Interviewer: What surface does this nanobody cover?

Designer: The target is a DUF2461 domain-containing protein from a Clostridiales bacterium. The binder covers a stretch of strands rich in aromatic side chains, along with neighboring charged loops and parts of helices.

Interviewer: Here is the target sequence: MTRMFQGFTEETIRFFLDIRFHNEVSFYRAHEDEYRKHVKEPFYQFIDSLAETMLSISPDIETRPSKCLARLRRDTRFTKDKSPFRDHLWLLFRRGGEMREGSVMYWFELGPDRLVWGLGFWGQNRPAMDALRKRMEEKPQEVRKVLRQCGIPDDTLHLFGDSYQRMKPPAGMPLELAMLYPLKEIYVQRVNIPFEACYQSSLSEIVAKDFLRLKPLYLLLRSAADEGRAQLDA

And the starting nanobody: QVQLVESGGGLVQPGGSLRLSCAASGFTFSKYDMNWYRQVPGQGLEWVTSIEVLGYTNYADSVKGRFTVSRDNPKSTVSLQMNSLKPEDTGVYYCMAVRGPVSREDHWGQGTQVTVSS

Folding the sequences together gives this model.
């Protein structure tokens, strides 16, 4: 029986700081119970607390905690940083069985310096963004409707992404689309939240509400990614 | 070619003030949340403060009311104004940059020493 999520704790944050300072296998093995109790279990409870919302967004989203939570151990074979463990963790909600690279995903991330969540791509997906740009050109009102249904951007959920310098939106494109047209990637992120919110059981309600609010955009981006993939095969 | 360079550290008496600066290059600074950490002698790494891309700030309880973080996106700098310094504030101060989605690789500076002693 899974316990209800009651908030992360200061011990959660302490573990992340301690593993950063003592980023060695011997330290981890001596403190593995602290990881399970103060990090893994609260993350699992948190994922479980969001599962009903995620399935209401799309029934094919994977919600099993072990499939959503990042592993604490890093794969360092191809990185400059050889530290064996992460000092922060994230969870992803995305379509089950889908390749992670380029996928549209909801994420939540916690560490000593970060309490963030939102919707975006794992990595970049140029074909998805090209498909989205084509929709902005051909069916601009459908894209505008999605942004308006989500109510974004506003002072809690903000749109981000780097832009191509030489890509110009077509003349006459509505401003809210013209601003998105040159983006290499688009993501939406919660802003202006006090860090202390991570210690409250109400964090689940806040995150669930934000994720549900982004459902129209999630479906738009996922459809664009599917279209972009199909066009590469053509 | 990513680089974060801290400056402004030094020796100061208890009750004094210092202003740290961190200059960024090699990435789009305005898209990153910025953080200050400190390494206290004989203790672990401690988060001090953060400032989000849009200016929202968070502070560790031990520094609230004494430290103020700010950013200047046109100059690609983040600053930390430290007032009413205590011996406990002694340490090496690092700036660090994070952006979404999913922070798989952070950018860290080399650090600047702050020593508070009489």
């Amino acid at each position: 029986m899974t316990r209800m999520f009651q908030g992360f704790t200061e011990e959660t944050i302490r573990f992340f700081l301690d593993i950063r300072f003592h980023n060695e296998v011997s330290f981890y093995r001596a403190h593995e119970d602290e990881y399970r109790k103060h990090v893994k279990e609260p993350f699992y409870q948190f994922i479980d607390s969001l599962a009903e919302t995620m399935l209401s967004i799309s029934p094919d989203i994977e919600t099993r905690p072990s499939k959503c939570l990042a592993r604490l151990r890093r794969d360092t074979r191809f990185t400059k940083d050889k530290s064996p463990f992460r000092d922060h963790l994230w969870l992803l909600f995305r379509r089950g069985g889908e390749m992670r690279e380029g996928s549209v995903m909801y994420w939540f991330e916690l560490g000593p310096d970060r309490l963030v969540w939102g919707l975006g791509f794992w990595g970049q997906n140029r074909p998805a963004m090209d498909a989205l740009r084509k929709r902005m050109e051909e069916k601009p009102q459908e894209v505008r409707k999605v942004l308006r249904q989500c109510g974004i951007p506003d002072d809690t959920l903000h749109l981000f992404g780097d832009s191509y310098q030489r890509m110009k939106p077509p003349a006459g494109m509505p401003l809210e689309l013209a601003m998105l047209y040159p983006l290499k990637e688009i993501y939406v992120q919660r802003v202006n939240i006090p860090f202390e919110a991570c210690y409250q059981s109400s964090l689940s309600e806040i995150v669930a509400k934000d994720f549900l609010r982004l459902k129209p955009l999630y479906l738009l981006l996922r459809s664009a990614a599917d279209e972009g993939r199909a066009q590469l095969d053509a | 070619q990513v680089q974060l360079v801290e400056s402004g550290g030094g020796l100061v008496q208890p009750g004094g003030s210092l202003r740290l600066s961190c200059a960024a290059s090699g990435f789009t600074f305005s898209k990153y949340d910025m953080n200050w950490y400190r390494q206290v002698p004989g203790q672990g790494l401690e988060w001090v403060t953060s400032i989000e891309v849009l200016g929202y700030t968070n502070y560790a309880d031990s520094v609230k009311g004494r430290f103020t973080v700010s950013r200047d996106n046109p100059k690609s700098t983040v600053s930390l104004q430290m007032n009413s310094l205590k011996p406990e504030d002694t340490g090496v101060y690092y700036c660090m940059a994070v952006r979404g989605p999913v922070s798989r690789e952070d950018h860290w500076g080399q650090g600047t020493q702050v020593t508070v002693s009489s």

Designer: Numbering is sequential along each chain, with no antibody scheme. All structures and binding effects here are computed, not measured. Each mutant is compared with the template, the best design so far.

Interviewer: What does Gly100→Leu do in the binder's CDR3?

Designer: The glycine backbone hydrogen-bonds to target Tyr187. The substitution is predicted to be beneficial and enters the template. Leucine trades that bond for contact with target Val116, probably filling space that glycine leaves empty.

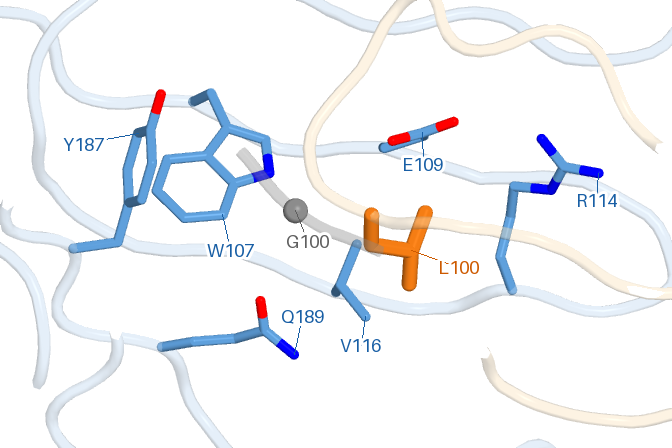
Gly100→Leu near target Val116 and Tyr187, with the old side chain gray, the new one orange and target residues blue. Here and below, any dashes link polar atoms that lie close in one sampled model; the discussion ignores those that don't recur across predictions.

Interviewer: And Pro101→Ala, next door?

Designer: The proline rests against target Trp107 and Tyr187. Predicted binding is much weaker, and no reliable pose emerges. Its ring may both fit those aromatics and hold the loop in shape.

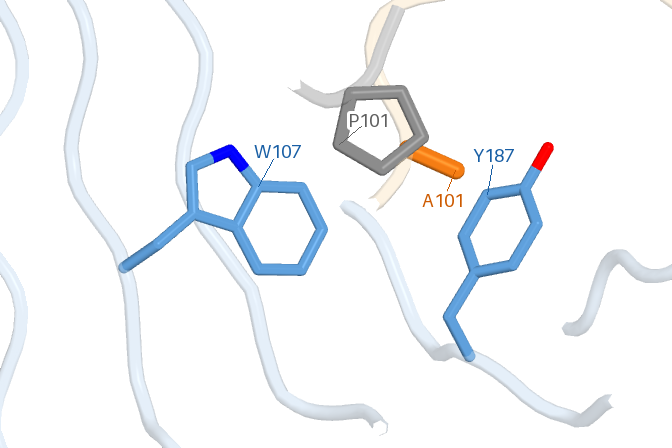
Pro101→Ala with target Trp107 and Tyr187.

Interviewer: What about Val102→Leu with Ser103→Gln?

Designer: Val102 contacts target Trp90, Trp107 and Trp122, and its backbone hydrogen-bonds to Glu109. Ser103 only grazes Trp90. The modelled interaction gets stronger, so both are carried forward. Leu102 keeps valine's contacts and adds target Leu92 and Met105, while Gln103 lies against Trp90. Fuller filling of this hydrophobic pocket is a plausible reason, though the credit cannot be divided.

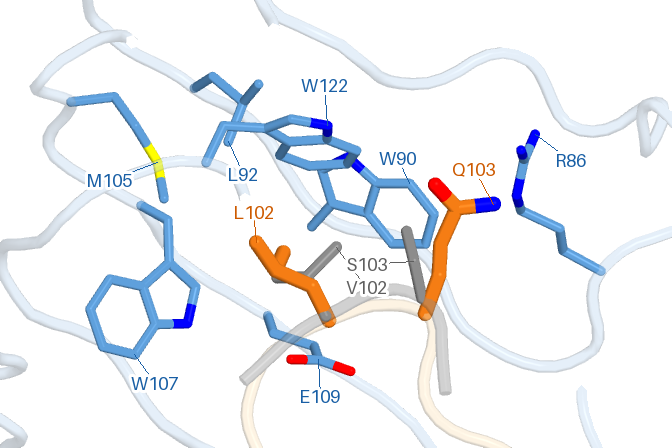
Val102→Leu and Ser103→Gln among target Trp90, Leu92, Met105, Trp107 and Trp122.

Interviewer: How does Leu54→Val fare in CDR2?

Designer: Leu54 touches target His158, Phe160 and Val191. The mutant is a poorer predicted binder. Valine reaches the same three residues, but the binder's Val53 loses Phe160, so the shorter side chain may seat the loop less snugly.

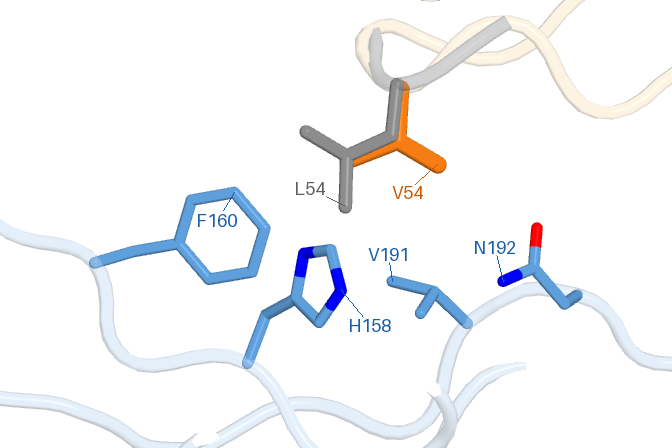
Leu54→Val beside target His158, Phe160 and Val191.

Interviewer: Suppose Tyr56→Ser comes with Val98→Ile.

Designer: Tyr56 lies along target Asn192, Ile193 and Pro194, while Val98 brushes Asp113 and Arg114. Together they are predicted to weaken binding greatly. Ile98 presses against both its neighbors, but Ser56 offers only a hydrogen bond to Asn192. Losing the ring's broad surface may be the cost, although neither substitution is isolated.

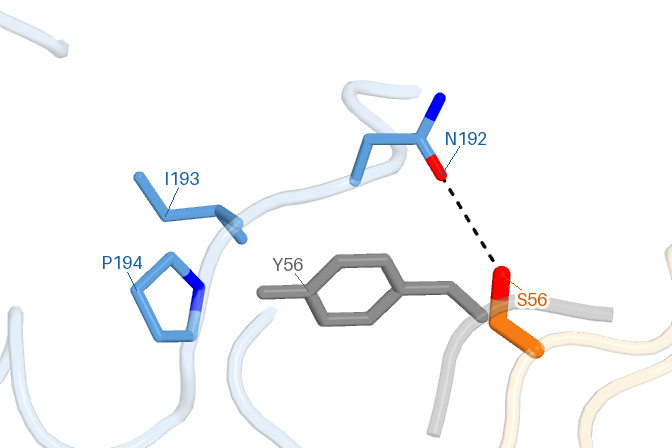
Tyr56→Ser with target Asn192, Ile193 and Pro194.

Interviewer: What happens with Pro101→Arg and Leu102→Gln?

Designer: These residues sit against target Trp107 and Tyr187 and in the tryptophan pocket, respectively. The pair is predicted to be strongly deleterious. Arg101 forms a salt bridge with target Glu185 but leaves the aromatics, and Gln102 retains only Trp90 and Trp122. Polar groups seem a poor exchange for that nonpolar packing.

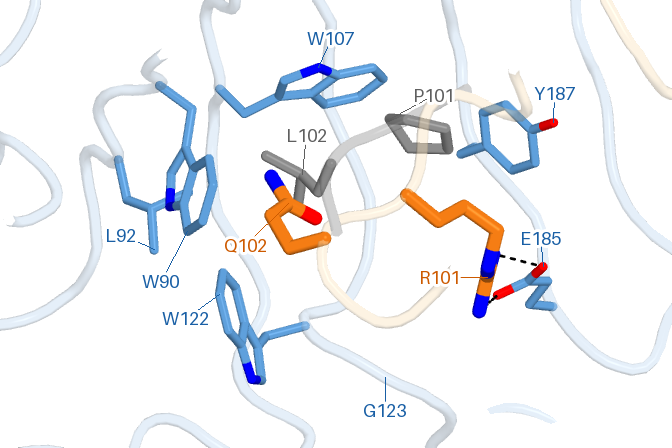
Pro101→Arg and Leu102→Gln near target Trp90, Trp107, Trp122, Glu185 and Tyr187.

Interviewer: And Asn58→Leu with Arg99→Lys?

Designer: Asn58, in CDR2, touches target Pro194 and Phe195 and hydrogen-bonds to the latter's backbone. Arg99 forms a salt bridge with target Asp162. Predicted binding is far weaker, with no trustworthy pose to inspect. Leucine's side chain cannot hydrogen-bond, and lysine keeps the charge but has less reach. Either could matter.

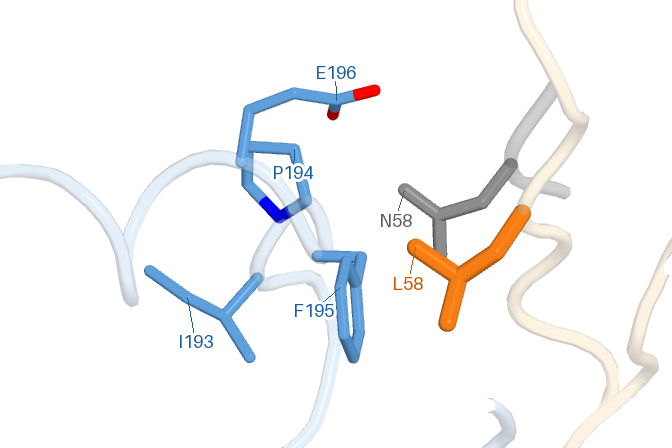
Asn58→Leu near target Pro194 and Phe195.

Interviewer: What of Asn58→Ala with Arg104→Ser?

Designer: Asn58 holds that same target backbone, and Arg104 pairs with target Glu185. The modelled interaction gets much weaker. Neither new residue keeps a steady contact, and the binder's Tyr56 slips off Ile193 and Pro194. This edge of the interface appears to loosen, but the blame cannot be assigned to one substitution.

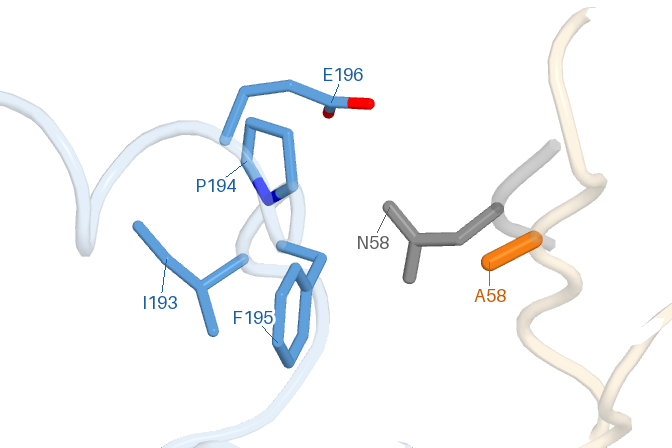
Asn58→Ala near target Ile193, Pro194 and Phe195.

Interviewer: How about Leu54→Arg and Asp106→Glu?

Designer: Leu54 occupies the patch around target Phe160. Asp106 forms a salt bridge with target Arg114, close to the like-charged Asp87. This mutant is predicted to weaken binding. Glu106 reproduces both relationships, whereas Arg54 hydrogen-bonds to His158 and gives up Phe160 and Val191. That suggests the lost hydrophobic contact is responsible.

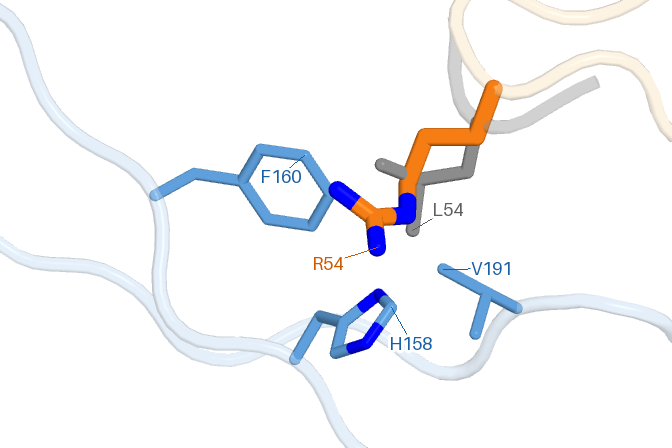
Leu54→Arg beside target His158, Phe160 and Val191.

Interviewer: Take Tyr56→Gln with Leu102→Ile.

Designer: Tyr56 covers target Asn192 through Pro194, and Leu102 fills the pocket. The result is a poorer predicted binder. Gln56 makes just a hydrogen bond to Asn192's backbone, while Ile102 loses Leu92, Met105, Trp107 and the backbone bond to Glu109. Thinner packing at either site could explain it.

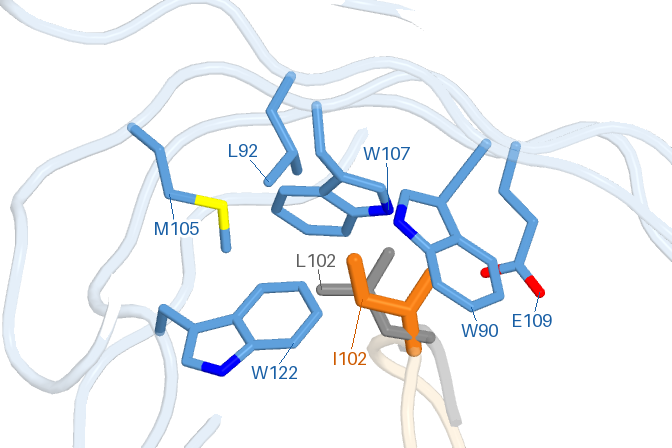
Leu102→Ile among target Trp90, Leu92, Met105, Trp107, Glu109 and Trp122.

Interviewer: What do Glu52→Gln and Arg104→Asp do?

Designer: Glu52, in CDR2, hardly reaches target Val191 and Asn192, and Arg104 pairs with Glu185. Predicted binding is stronger, and both join the template. Gln52 has no stable contact, but Asp104 forms a salt bridge with target Arg86 and touches Trp90. The reversed charge may suit this spot, though removing Glu52's charge could also contribute. The gain comes despite Asn58 losing its hydrogen bond and Tyr56 shifting from Ile193 and Pro194 toward Val191.

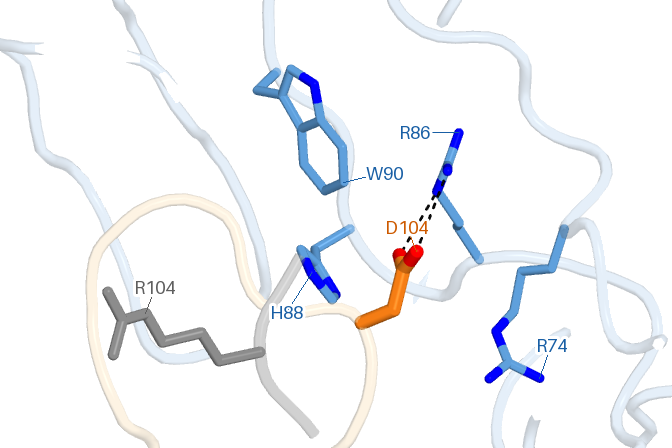
Arg104→Asp near target Arg86 and Trp90, with the old binder laid onto the new pose.

Interviewer: And Val98→Gln alone?

Designer: Val98 now rests against target Arg114. The substitution is predicted to be deleterious. Glutamine hydrogen-bonds to Arg114 and the backbone of Asp113, while the binder's Met96 loses Asp113. The contacts do not clearly explain this, but the new bonds may not repay the cost of shedding water.

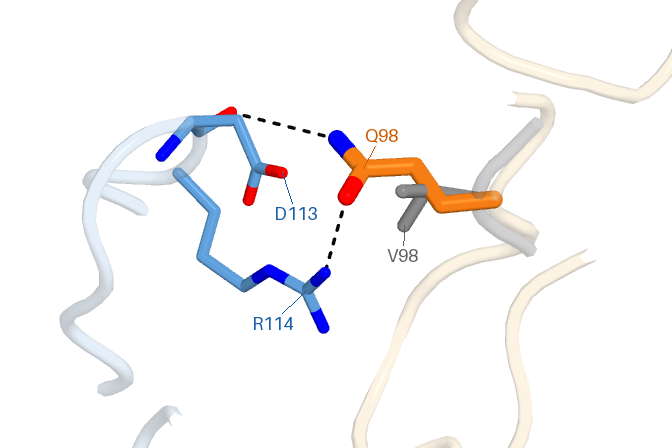
Val98→Gln with target Asp113 and Arg114.

Interviewer: What about Arg99→Tyr with Leu102→Asp?

Designer: Arg99 pairs with target Asp162, and Leu102 sits among the tryptophans. The mutant is a far poorer predicted binder, and its placement is uncertain. Tyrosine cannot form the salt bridge, and aspartate would bring charge into a greasy pocket near Glu109. Both are likely liabilities.

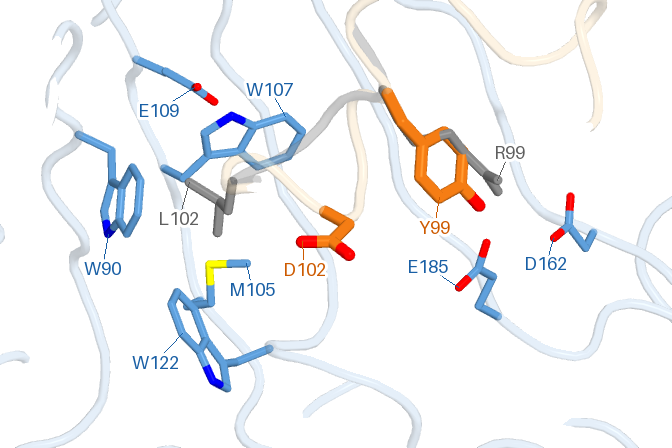
Arg99→Tyr and Leu102→Asp near target Asp162, Trp107 and Trp122, with the mutant laid onto the earlier design's pose.

Interviewer: How does Leu102→Ile do by itself?

Designer: Leucine touches all three target tryptophans, Leu92 and Met105. The modelled interaction gets weaker. Isoleucine keeps most of these but loses Leu92 and the backbone bond to Glu109. Since the two are the same size, shape probably matters: branching beside the backbone, as valine also does, seems to limit reach into the pocket.

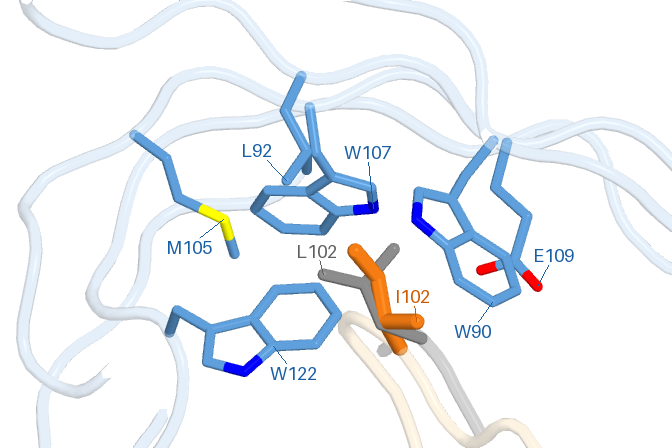
Leu102→Ile with target Trp90, Leu92, Trp107, Glu109 and Trp122.

Interviewer: And Leu100→Gly with Leu102→Pro?

Designer: Leu100 lies against target Arg114 and Val116, while Leu102 holds the pocket. Predicted binding is much weaker. Gly100 makes only a backbone hydrogen bond to Trp107. Pro102 keeps the tryptophans but misses Leu92 and Met105, and has no amide hydrogen to offer Glu109. Both probably cost packing, consistent with leucine's earlier advantage over glycine.

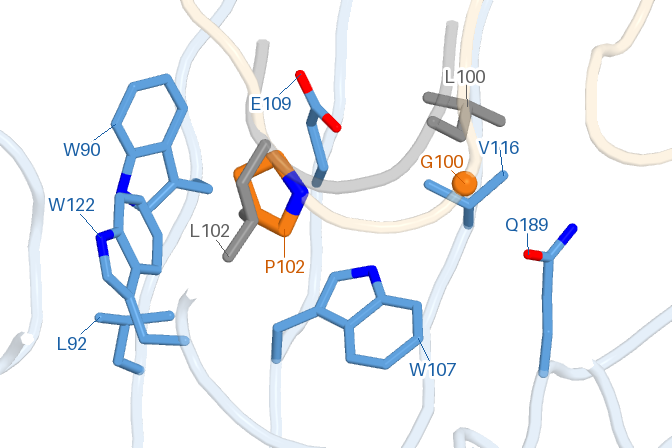
Leu100→Gly and Leu102→Pro near target Leu92, Trp107, Glu109 and Val116.

Interviewer: Which design comes out best overall?

Designer: The template carrying Glu52→Gln, Gly100→Leu, Val102→Leu, Ser103→Gln and Arg104→Asp. Its predicted binding is far stronger than the starting nanobody's, and its interface is modelled with confidence.

Its sequence is: QVQLVESGGGLVQPGGSLRLSCAASGFTFSKYDMNWYRQVPGQGLEWVTSIQVLGYTNYADSVKGRFTVSRDNPKSTVSLQMNSLKPEDTGVYYCMAVRLPLQDEDHWGQGTQVTVSS

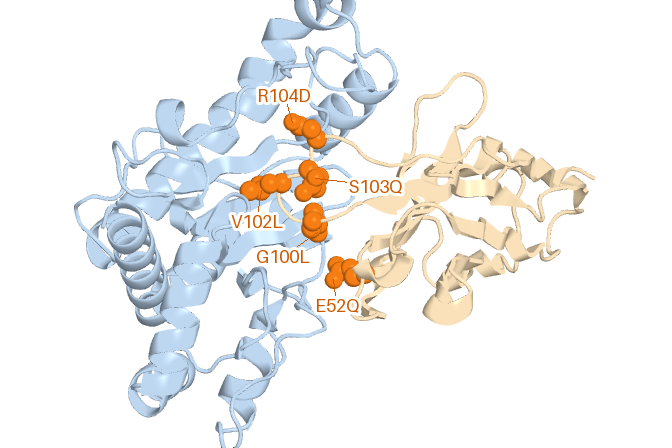
The whole final complex, with the target pale blue, the binder pale orange and side chains that differ from the start as orange spheres.

Interviewer: So what does this target want from a binder?

Designer: The predictions favor a nonpolar CDR3 tip: Leu100 against target Val116, Pro101 against Trp107 and Tyr187, and Leu102 in the tryptophan pocket with its backbone bonded to Glu109. Around it they favor complementary charges, with binder Arg99 facing Asp162, Asp104 facing Arg86 and Asp106 facing Arg114, though none is tested alone. Leu54 suits the Phe160 patch, and compact Val98 suits its place beside Arg114. On evidence from paired substitutions only, Tyr56 and Asn58 are also worth keeping. The predictions argue against shrinking the hydrophobic side chains, putting isoleucine, proline or polar groups at 102, and trading close packing for an extra hydrogen bond.